User: The target is a carrier domain-containing protein from Caldilinea.

Target sequence: MQTTTVKLDRDTVVQVILAALRDVLESQGVEELPALDETTRLIGRSAVLDSMGLVTLIVEVEQRLEADYDLVVVLADDRAMSQTRSPFLSVATLADYVMQLAAEQV

Starting minibinder: SEEEEIEAMFEELRKIFKELDEEAERMEEAVERRKEEEGEEEEEEEEEIVYYIYMMRILELVKAFRAFLAAVRRRRRRRRRRRRRRRQ

In silico complex, binder last:
């Protein structure tokens, strides 16, 4: 069962992730936010988040997608770890993973 | 009290996250040493393994503390909304 008149597209997902990311960084007291776009790294040497920030981001994105778009996705799941490349490498890969999960709920 | 319990859990989470970040740094340093000896292709494979281990720990923490983290995030959003209204 599925019907919505509003289609969630990738650009919207990217903006949801970026908004959550900005809020996480601000809540951690980051004084100068780096430029954020879909190429922003989430894990690894160039990542903009520490581990607590990343956990918070994941929860926040799940909540915003459900609250604002009625989309229930579980990012923190064993399936995410079975992907060929981690969906958490960057904003872009996370957005792609969200789109993958959303398409499967149709 | 509920507030006292939330603050104590938050402090424990900070300790857990600090330890995780320190372990991740040690793993990255080990990858750098192997890069000097093994070459770029080995470094890419080792880097992916480090990311995998790190993310396994991240996801277990999300699973264990999802309800708590969601409650903390909702409270922070409410405070920001009230602050913005006062500045208008």
């Amino acid at each position: 069962m599925q019907t919505t008149t509003v289609k969630l597209d990738r650009d919207t997902v990217v903006q949801v992730i970026l908004a959550a990311l900005r809020d996480v960084l601000e809540s951690q007291g980051v004084e100068e936010l780096p430029a954020l776009d879909e190429t922003t790294r989430l894990i690894g040497r160039s990542a903009v988040l520490d581990s607590m920030g990343l956990v918070t981001l994941i929860v926040e994105v799940e909540q915003r997608l459900e609250a604002d778009y009625d989309l229930v996705v579980v990012l923190a799941d064993d399936r995410a770890m079975s992907q060929t490349r981690s969906p958490f490498l960057s904003v872009a890969t996370l957005a792609d993973y969200v789109m993958q999960l959303a398409a499967e709920q149709v | 009290s509920e507030e006292e319990e939330i603050e104590a859990m938050f402090e424990e989470l900070r300790k857990i996250f600090k330890e995780l970040d320190e372990e991740a740094e040690r793993m990255e340093e080990a990858v750098e040493r192997r890069k000097e000896e093994e070459g770029e292709e080995e470094e890419e494979e080792e880097e992916e393994i480090v990311y995998y281990i790190y993310m396994m720990r991240i996801l277990e923490l999300v699973k264990a503390f999802r309800a708590f983290l969601a409650a903390v995030r909702r409270r922070r959003r409410r405070r920001r909304r009230r602050r913005r209204r006062r500045r208008q």

Expert: All structures and binding outcomes here are predicted rather than measured.

User: What do the binder replacements L59->Q and R66->K do?

Expert: Together they are predicted to strengthen binding greatly, and this variant becomes the template. On binder helix 2, L59 lies against target A76, M81 and F88; Q59 instead meets A76 and D77 and hydrogen-bonds to D78, plausibly suiting that acidic patch. Binder K66 keeps the salt bridge to target E62 and adds contact with V59. Neither replacement can be credited alone.

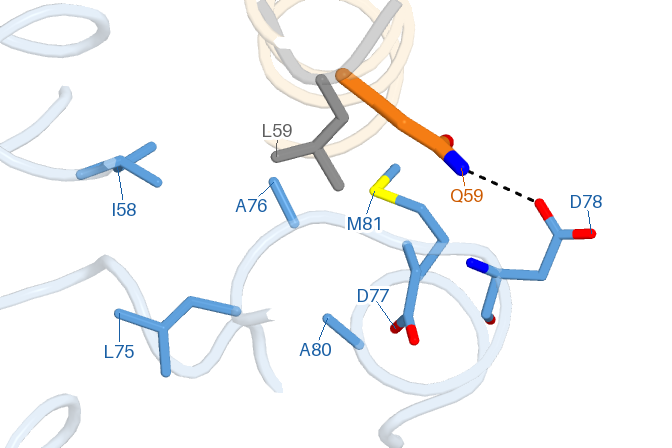
L59->Q, old side chain gray and new orange, with target residues including A76, D77 and D78 in blue. These views use one predicted model apiece and draw its polar contacts as dashes; the text counts only contacts that most of the models share.

User: What about E44->W with Y51->M?

Expert: Predicted binding is essentially unchanged, so the template stays. Binder position 44 makes no lasting contact either way. M51 loses tyrosine's hydrogen bond to target R41 but still covers I43, G44 and L89, suggesting that bond is dispensable.

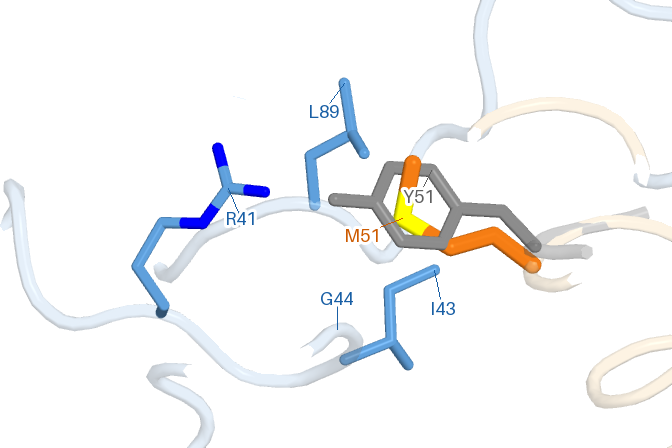
Y51->M beside target R41, I43, G44 and L89.

User: And E43->W with I58->D?

Expert: The calculation strongly disfavors this variant and cannot place it reliably. In the template, binder E43 has no steady partner, while I58 rests on target S51, L54 and V55. Burying a charge against that largely nonpolar surface is the likely problem.

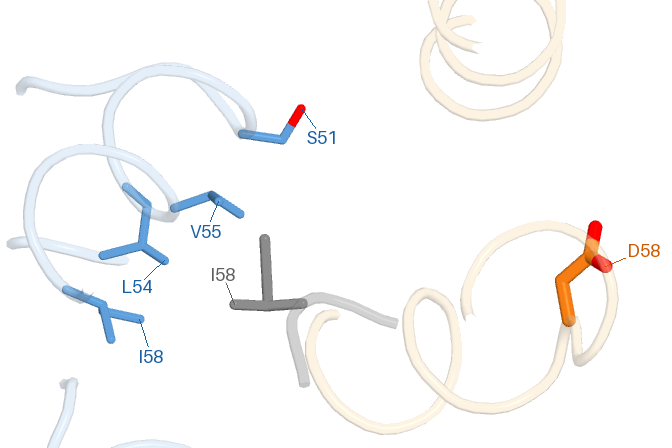
I58->D, overlaid on the earlier pose, near target S51, L54 and V55.

User: How do I58->V and V62->M fare?

Expert: They are predicted to weaken binding. The shorter binder V58 keeps target L54 but loses S51 and V55, while M62 touches target V55 and I58 just as valine does. Lost packing at binder position 58 may be responsible.

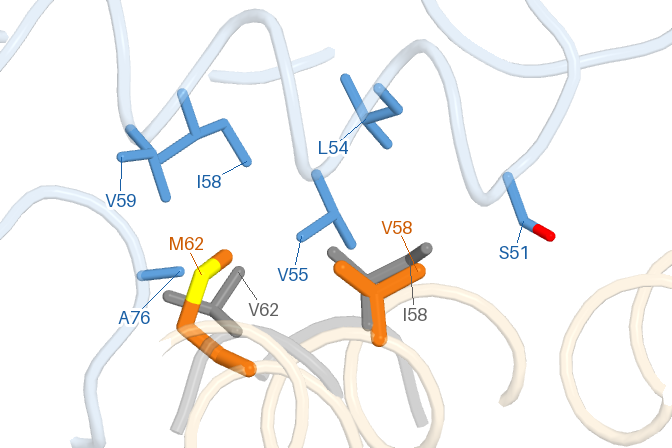
I58->V and V62->M with target S51, L54, V55 and I58.

User: What happens with F17->I and L69->F?

Expert: This pair is predicted to destabilize the complex severely. On binder helix 1, F17 contacts target S51, M52 and V55, with a backbone hydrogen bond to S51; I17 retains only M52. Binder F69 gains packing against target V59, apparently too little to compensate.

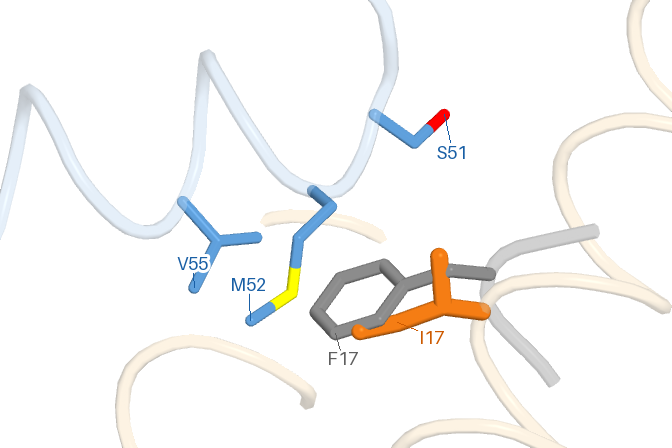
F17->I beside target S51, M52 and V55.

User: And E43->A with Y51->N?

Expert: The calculation favors this variant, which becomes the template. Binder A43 only grazes target R45. N51 keeps target I43 but gives up tyrosine's contacts with R41, G44 and L89. Meanwhile, binder E28 and V31 gain contact with target G44 and R45, respectively. Smaller side chains may let helix 1 settle against this loop.

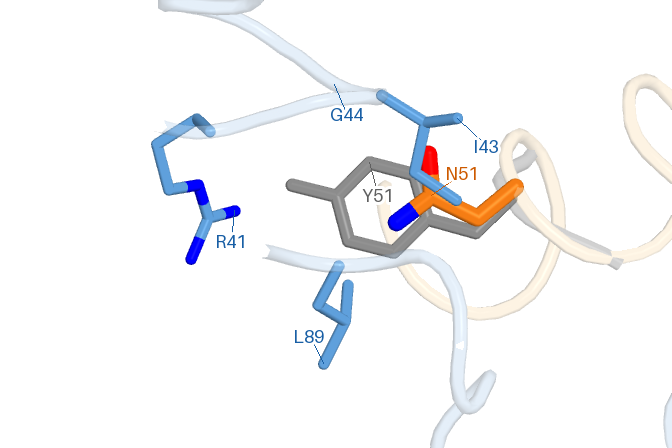
Y51->N near target R41, I43, G44 and L89.

User: What comes of E47->Y and I58->Y?

Expert: Binding is predicted to weaken sharply, and no dependable pose emerges. The variant removes binder E47, which forms a salt bridge with target R45, and puts a bulky ring where binder I58 fits against target L54 and V55. Either could be costly.

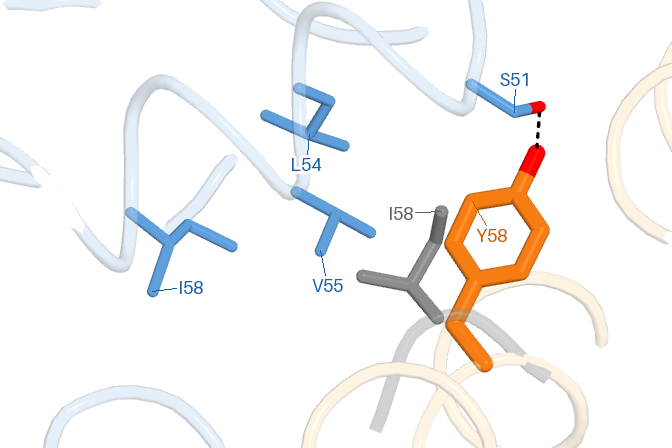
I58->Y with target S51, L54 and V55.

User: How about E28->D and F65->Y?

Expert: The calculation has no real preference, and the template is retained. The shorter binder D28 keeps target R45 but loses G44, while Y65 reaches target V59 as well as V55.

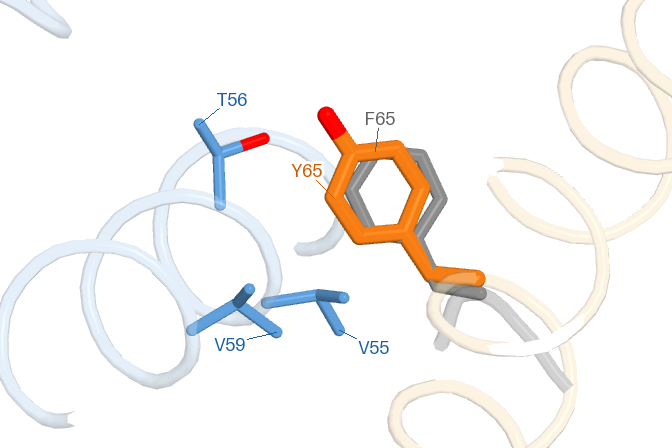
F65->Y beside target V55, T56 and V59.

User: What about F17->M with L69->M?

Expert: Predicted stability stays level, so neither is carried forward. Binder M17 preserves phenylalanine's contacts with target S51, M52 and V55, and M69 sits more fully against target V59. Flexible methionine may supply a reach at position 17 that branched isoleucine lacks.

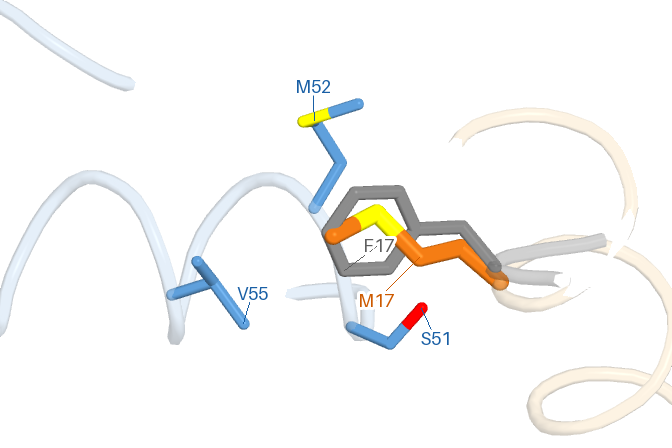
F17->M near target S51, M52 and V55.

User: And Y54->F with V62->F?

Expert: They are predicted to destabilize the complex greatly. Without its hydroxyl, binder residue 54 still touches target I43 and S51 but loses the hydrogen bond to S51's backbone. Binder F62 adds target V59 and A76 to valine's contacts. Either the missing bond or crowding at position 62 could explain the result.

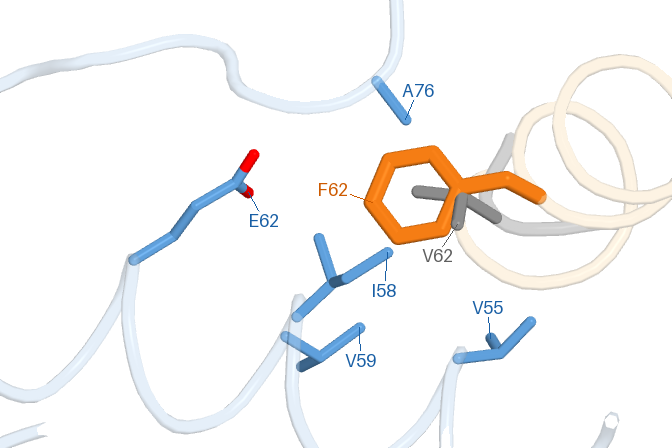
V62->F among target V55, I58, V59 and A76.

User: What do N51->W and R73->I do?

Expert: This variant is disfavored by the calculation. Binder W51 adds target G44 alongside I43, and I73 loses arginine's faint contact with target Q63. Binder E28 and V31 lose their packing against target G44 and R45, respectively, so the large ring may displace helix 1.

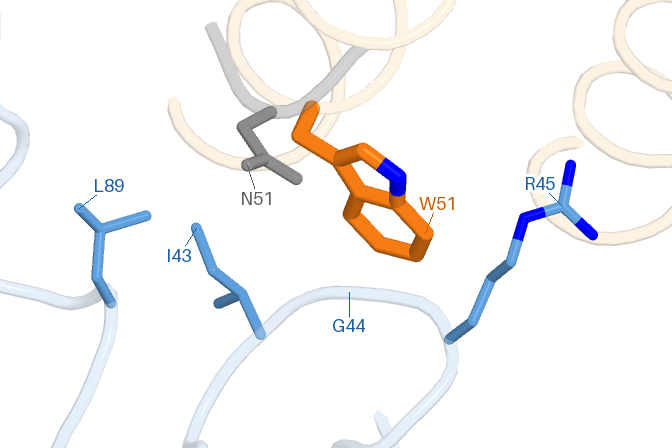
N51->W beside target I43, G44 and R45.

User: How do Y54->Q and Q59->Y fare?

Expert: They are predicted to weaken binding substantially. Binder Q54 loses tyrosine's hold on target I43 and S51, and binder F17's backbone bond to that serine disappears too. Y59 keeps glutamine's contacts and adds target M81, making position 54 the likelier cause.

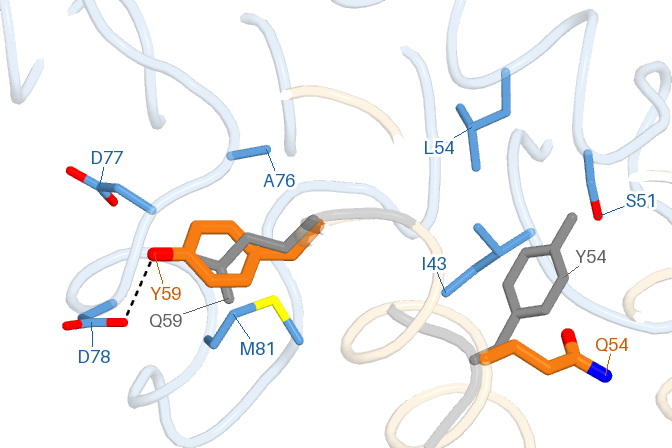
Y54->Q and Q59->Y with target I43, S51, D78 and M81.

User: And D21->Y with F65->Y?

Expert: The pair is heavily disfavored by the calculation, with no trustworthy bound arrangement. In the template, binder D21 hydrogen-bonds to both the side chain and backbone of target S51. Since F65->Y is tolerated alongside E28->D, suspicion falls on replacing that compact aspartate.

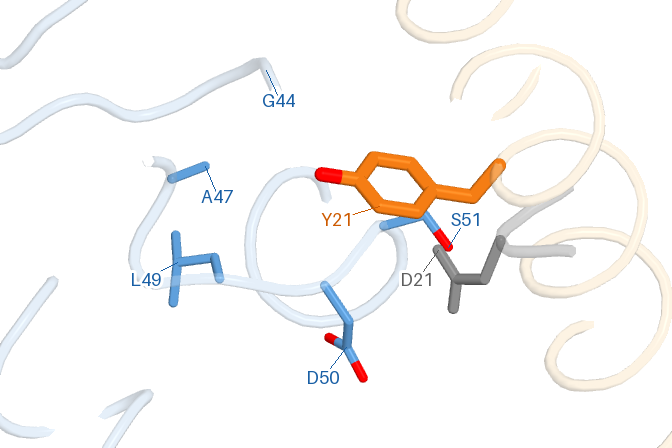
D21->Y near target L49, D50 and S51.

User: What about E44->D and L69->D?

Expert: These are predicted to destabilize the complex. Binder residue 44 skims target R45 either way, while D69 trades leucine's slight contact with target V59 for a hydrogen bond to Q63. The contacts do not clearly explain the decline.

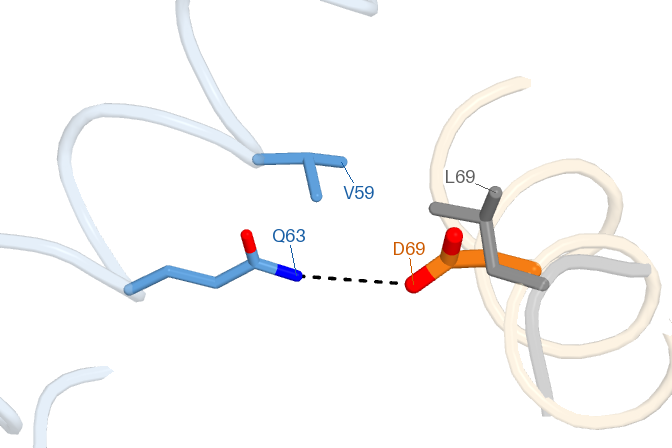
L69->D beside target V59 and Q63.

User: What happens with D21->R and N51->S?

Expert: Much weaker binding is predicted. Although arginine ends the like-charge pairing with target D50, it loses both hydrogen bonds to target S51, which seem to matter more. The binder's new S51 also scarcely reaches target I43.

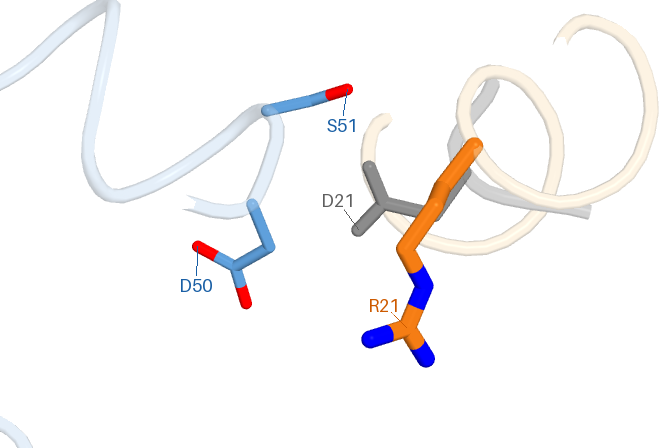
D21->R with target D50 and S51.

User: How about E47->A and Y54->E?

Expert: The calculation strongly disfavors them and leaves the pose uncertain. Alanine cannot reproduce binder E47's salt bridge to target R45, and E54 puts a charge where tyrosine's ring meets target I43 and S51. Both plausibly contribute.

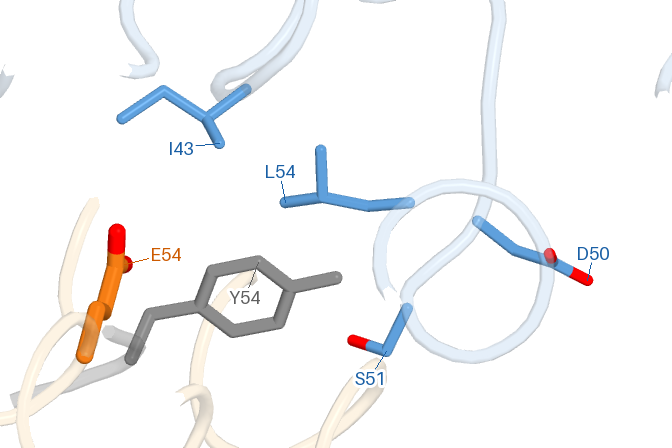
Y54->E near target I43, D50 and S51.

User: And M55->W with I58->T?

Expert: This variant is predicted to destabilize the complex considerably. Binder W55 keeps target M81 and F88 but exchanges I43 and L54 for target I58, A76 and A80. Binder T58 loses target S51 and L54 and only brushes V55. Together they appear to disrupt the central nonpolar fit.

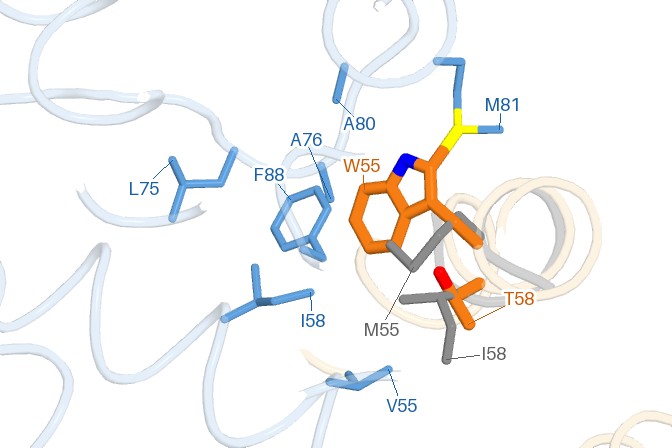
M55->W and I58->T among target V55, A76, M81 and F88.

User: What do Y54->F and M56->Q do?

Expert: Predicted binding holds steady, leaving the template in place. Binder F54 again keeps its packing without the hydrogen bond to target S51, while Q56 swaps packing against target M81 for a bond to its backbone. Unless Q56 compensates, the hydroxyl is dispensable, which points to V62->F as the trouble in the earlier pairing.

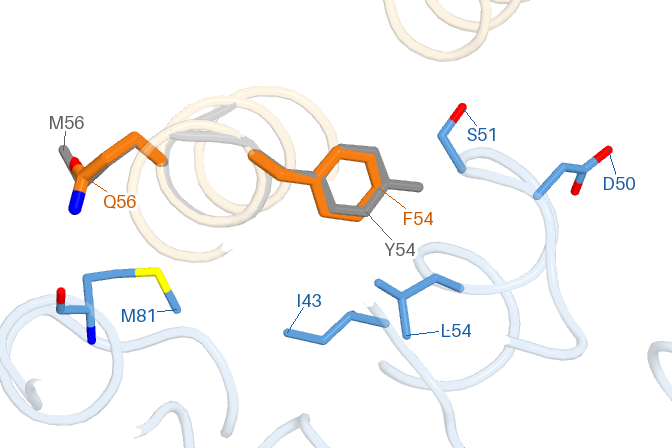
Y54->F and M56->Q with target I43, S51 and M81.

User: What about V31->A and I58->M?

Expert: They are predicted to weaken binding greatly. Binder M58 touches the same residues as isoleucine, but A31 loses target R45, and binder E40 and E47 also lose contacts with that arginine. A loosened hold on the loop may be responsible, though methionine's different shape could matter too.

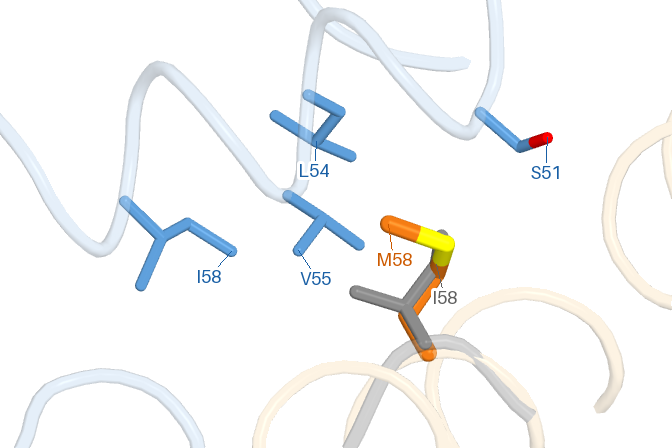
I58->M beside target S51, L54 and V55.

User: Which design is best overall?

Expert: The template carrying E43->A, Y51->N, L59->Q and R66->K, which the calculation strongly favors over the start.

Its sequence: SEEEEIEAMFEELRKIFKELDEEAERMEEAVERRKEEEGEEEAEEEEEIVNYIYMMRIQELVKAFKAFLAAVRRRRRRRRRRRRRRRQ

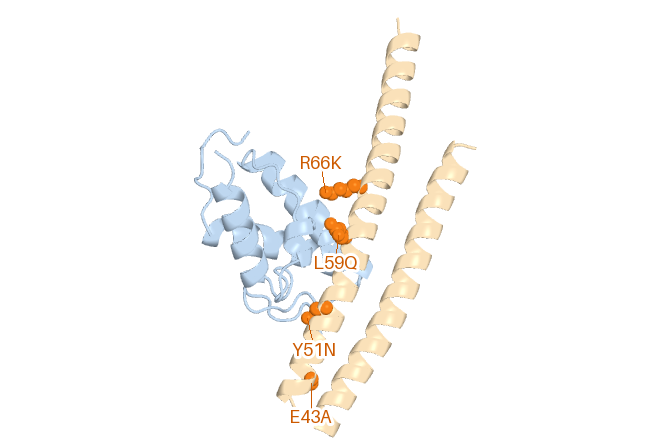
The final complex, target pale blue and binder pale orange, with side chains changed from the start as orange spheres.

User: What does this target want from a binder?

Expert: The predictions favor a closely fitted nonpolar center, with binder M55, I58 and V62 against target L54, V55, I58, M81 and F88. Every variant replacing binder I58 is disfavored, though each carries a second replacement. Around target S51, the preferred binder residues are a hydrogen-bonding aspartate at 21, an aromatic ring at 54, and phenylalanine or methionine at 17.

At the edges, the calculation favors binder Q59 with K66, facing target D78 and E62, and small A43 with N51, while binder V31 and E47 hold target R45. It argues against charge at binder positions 54 and 58, bulky rings at 55, 58 and 62, and sacrificing D21's hydrogen bonds for a better charge match.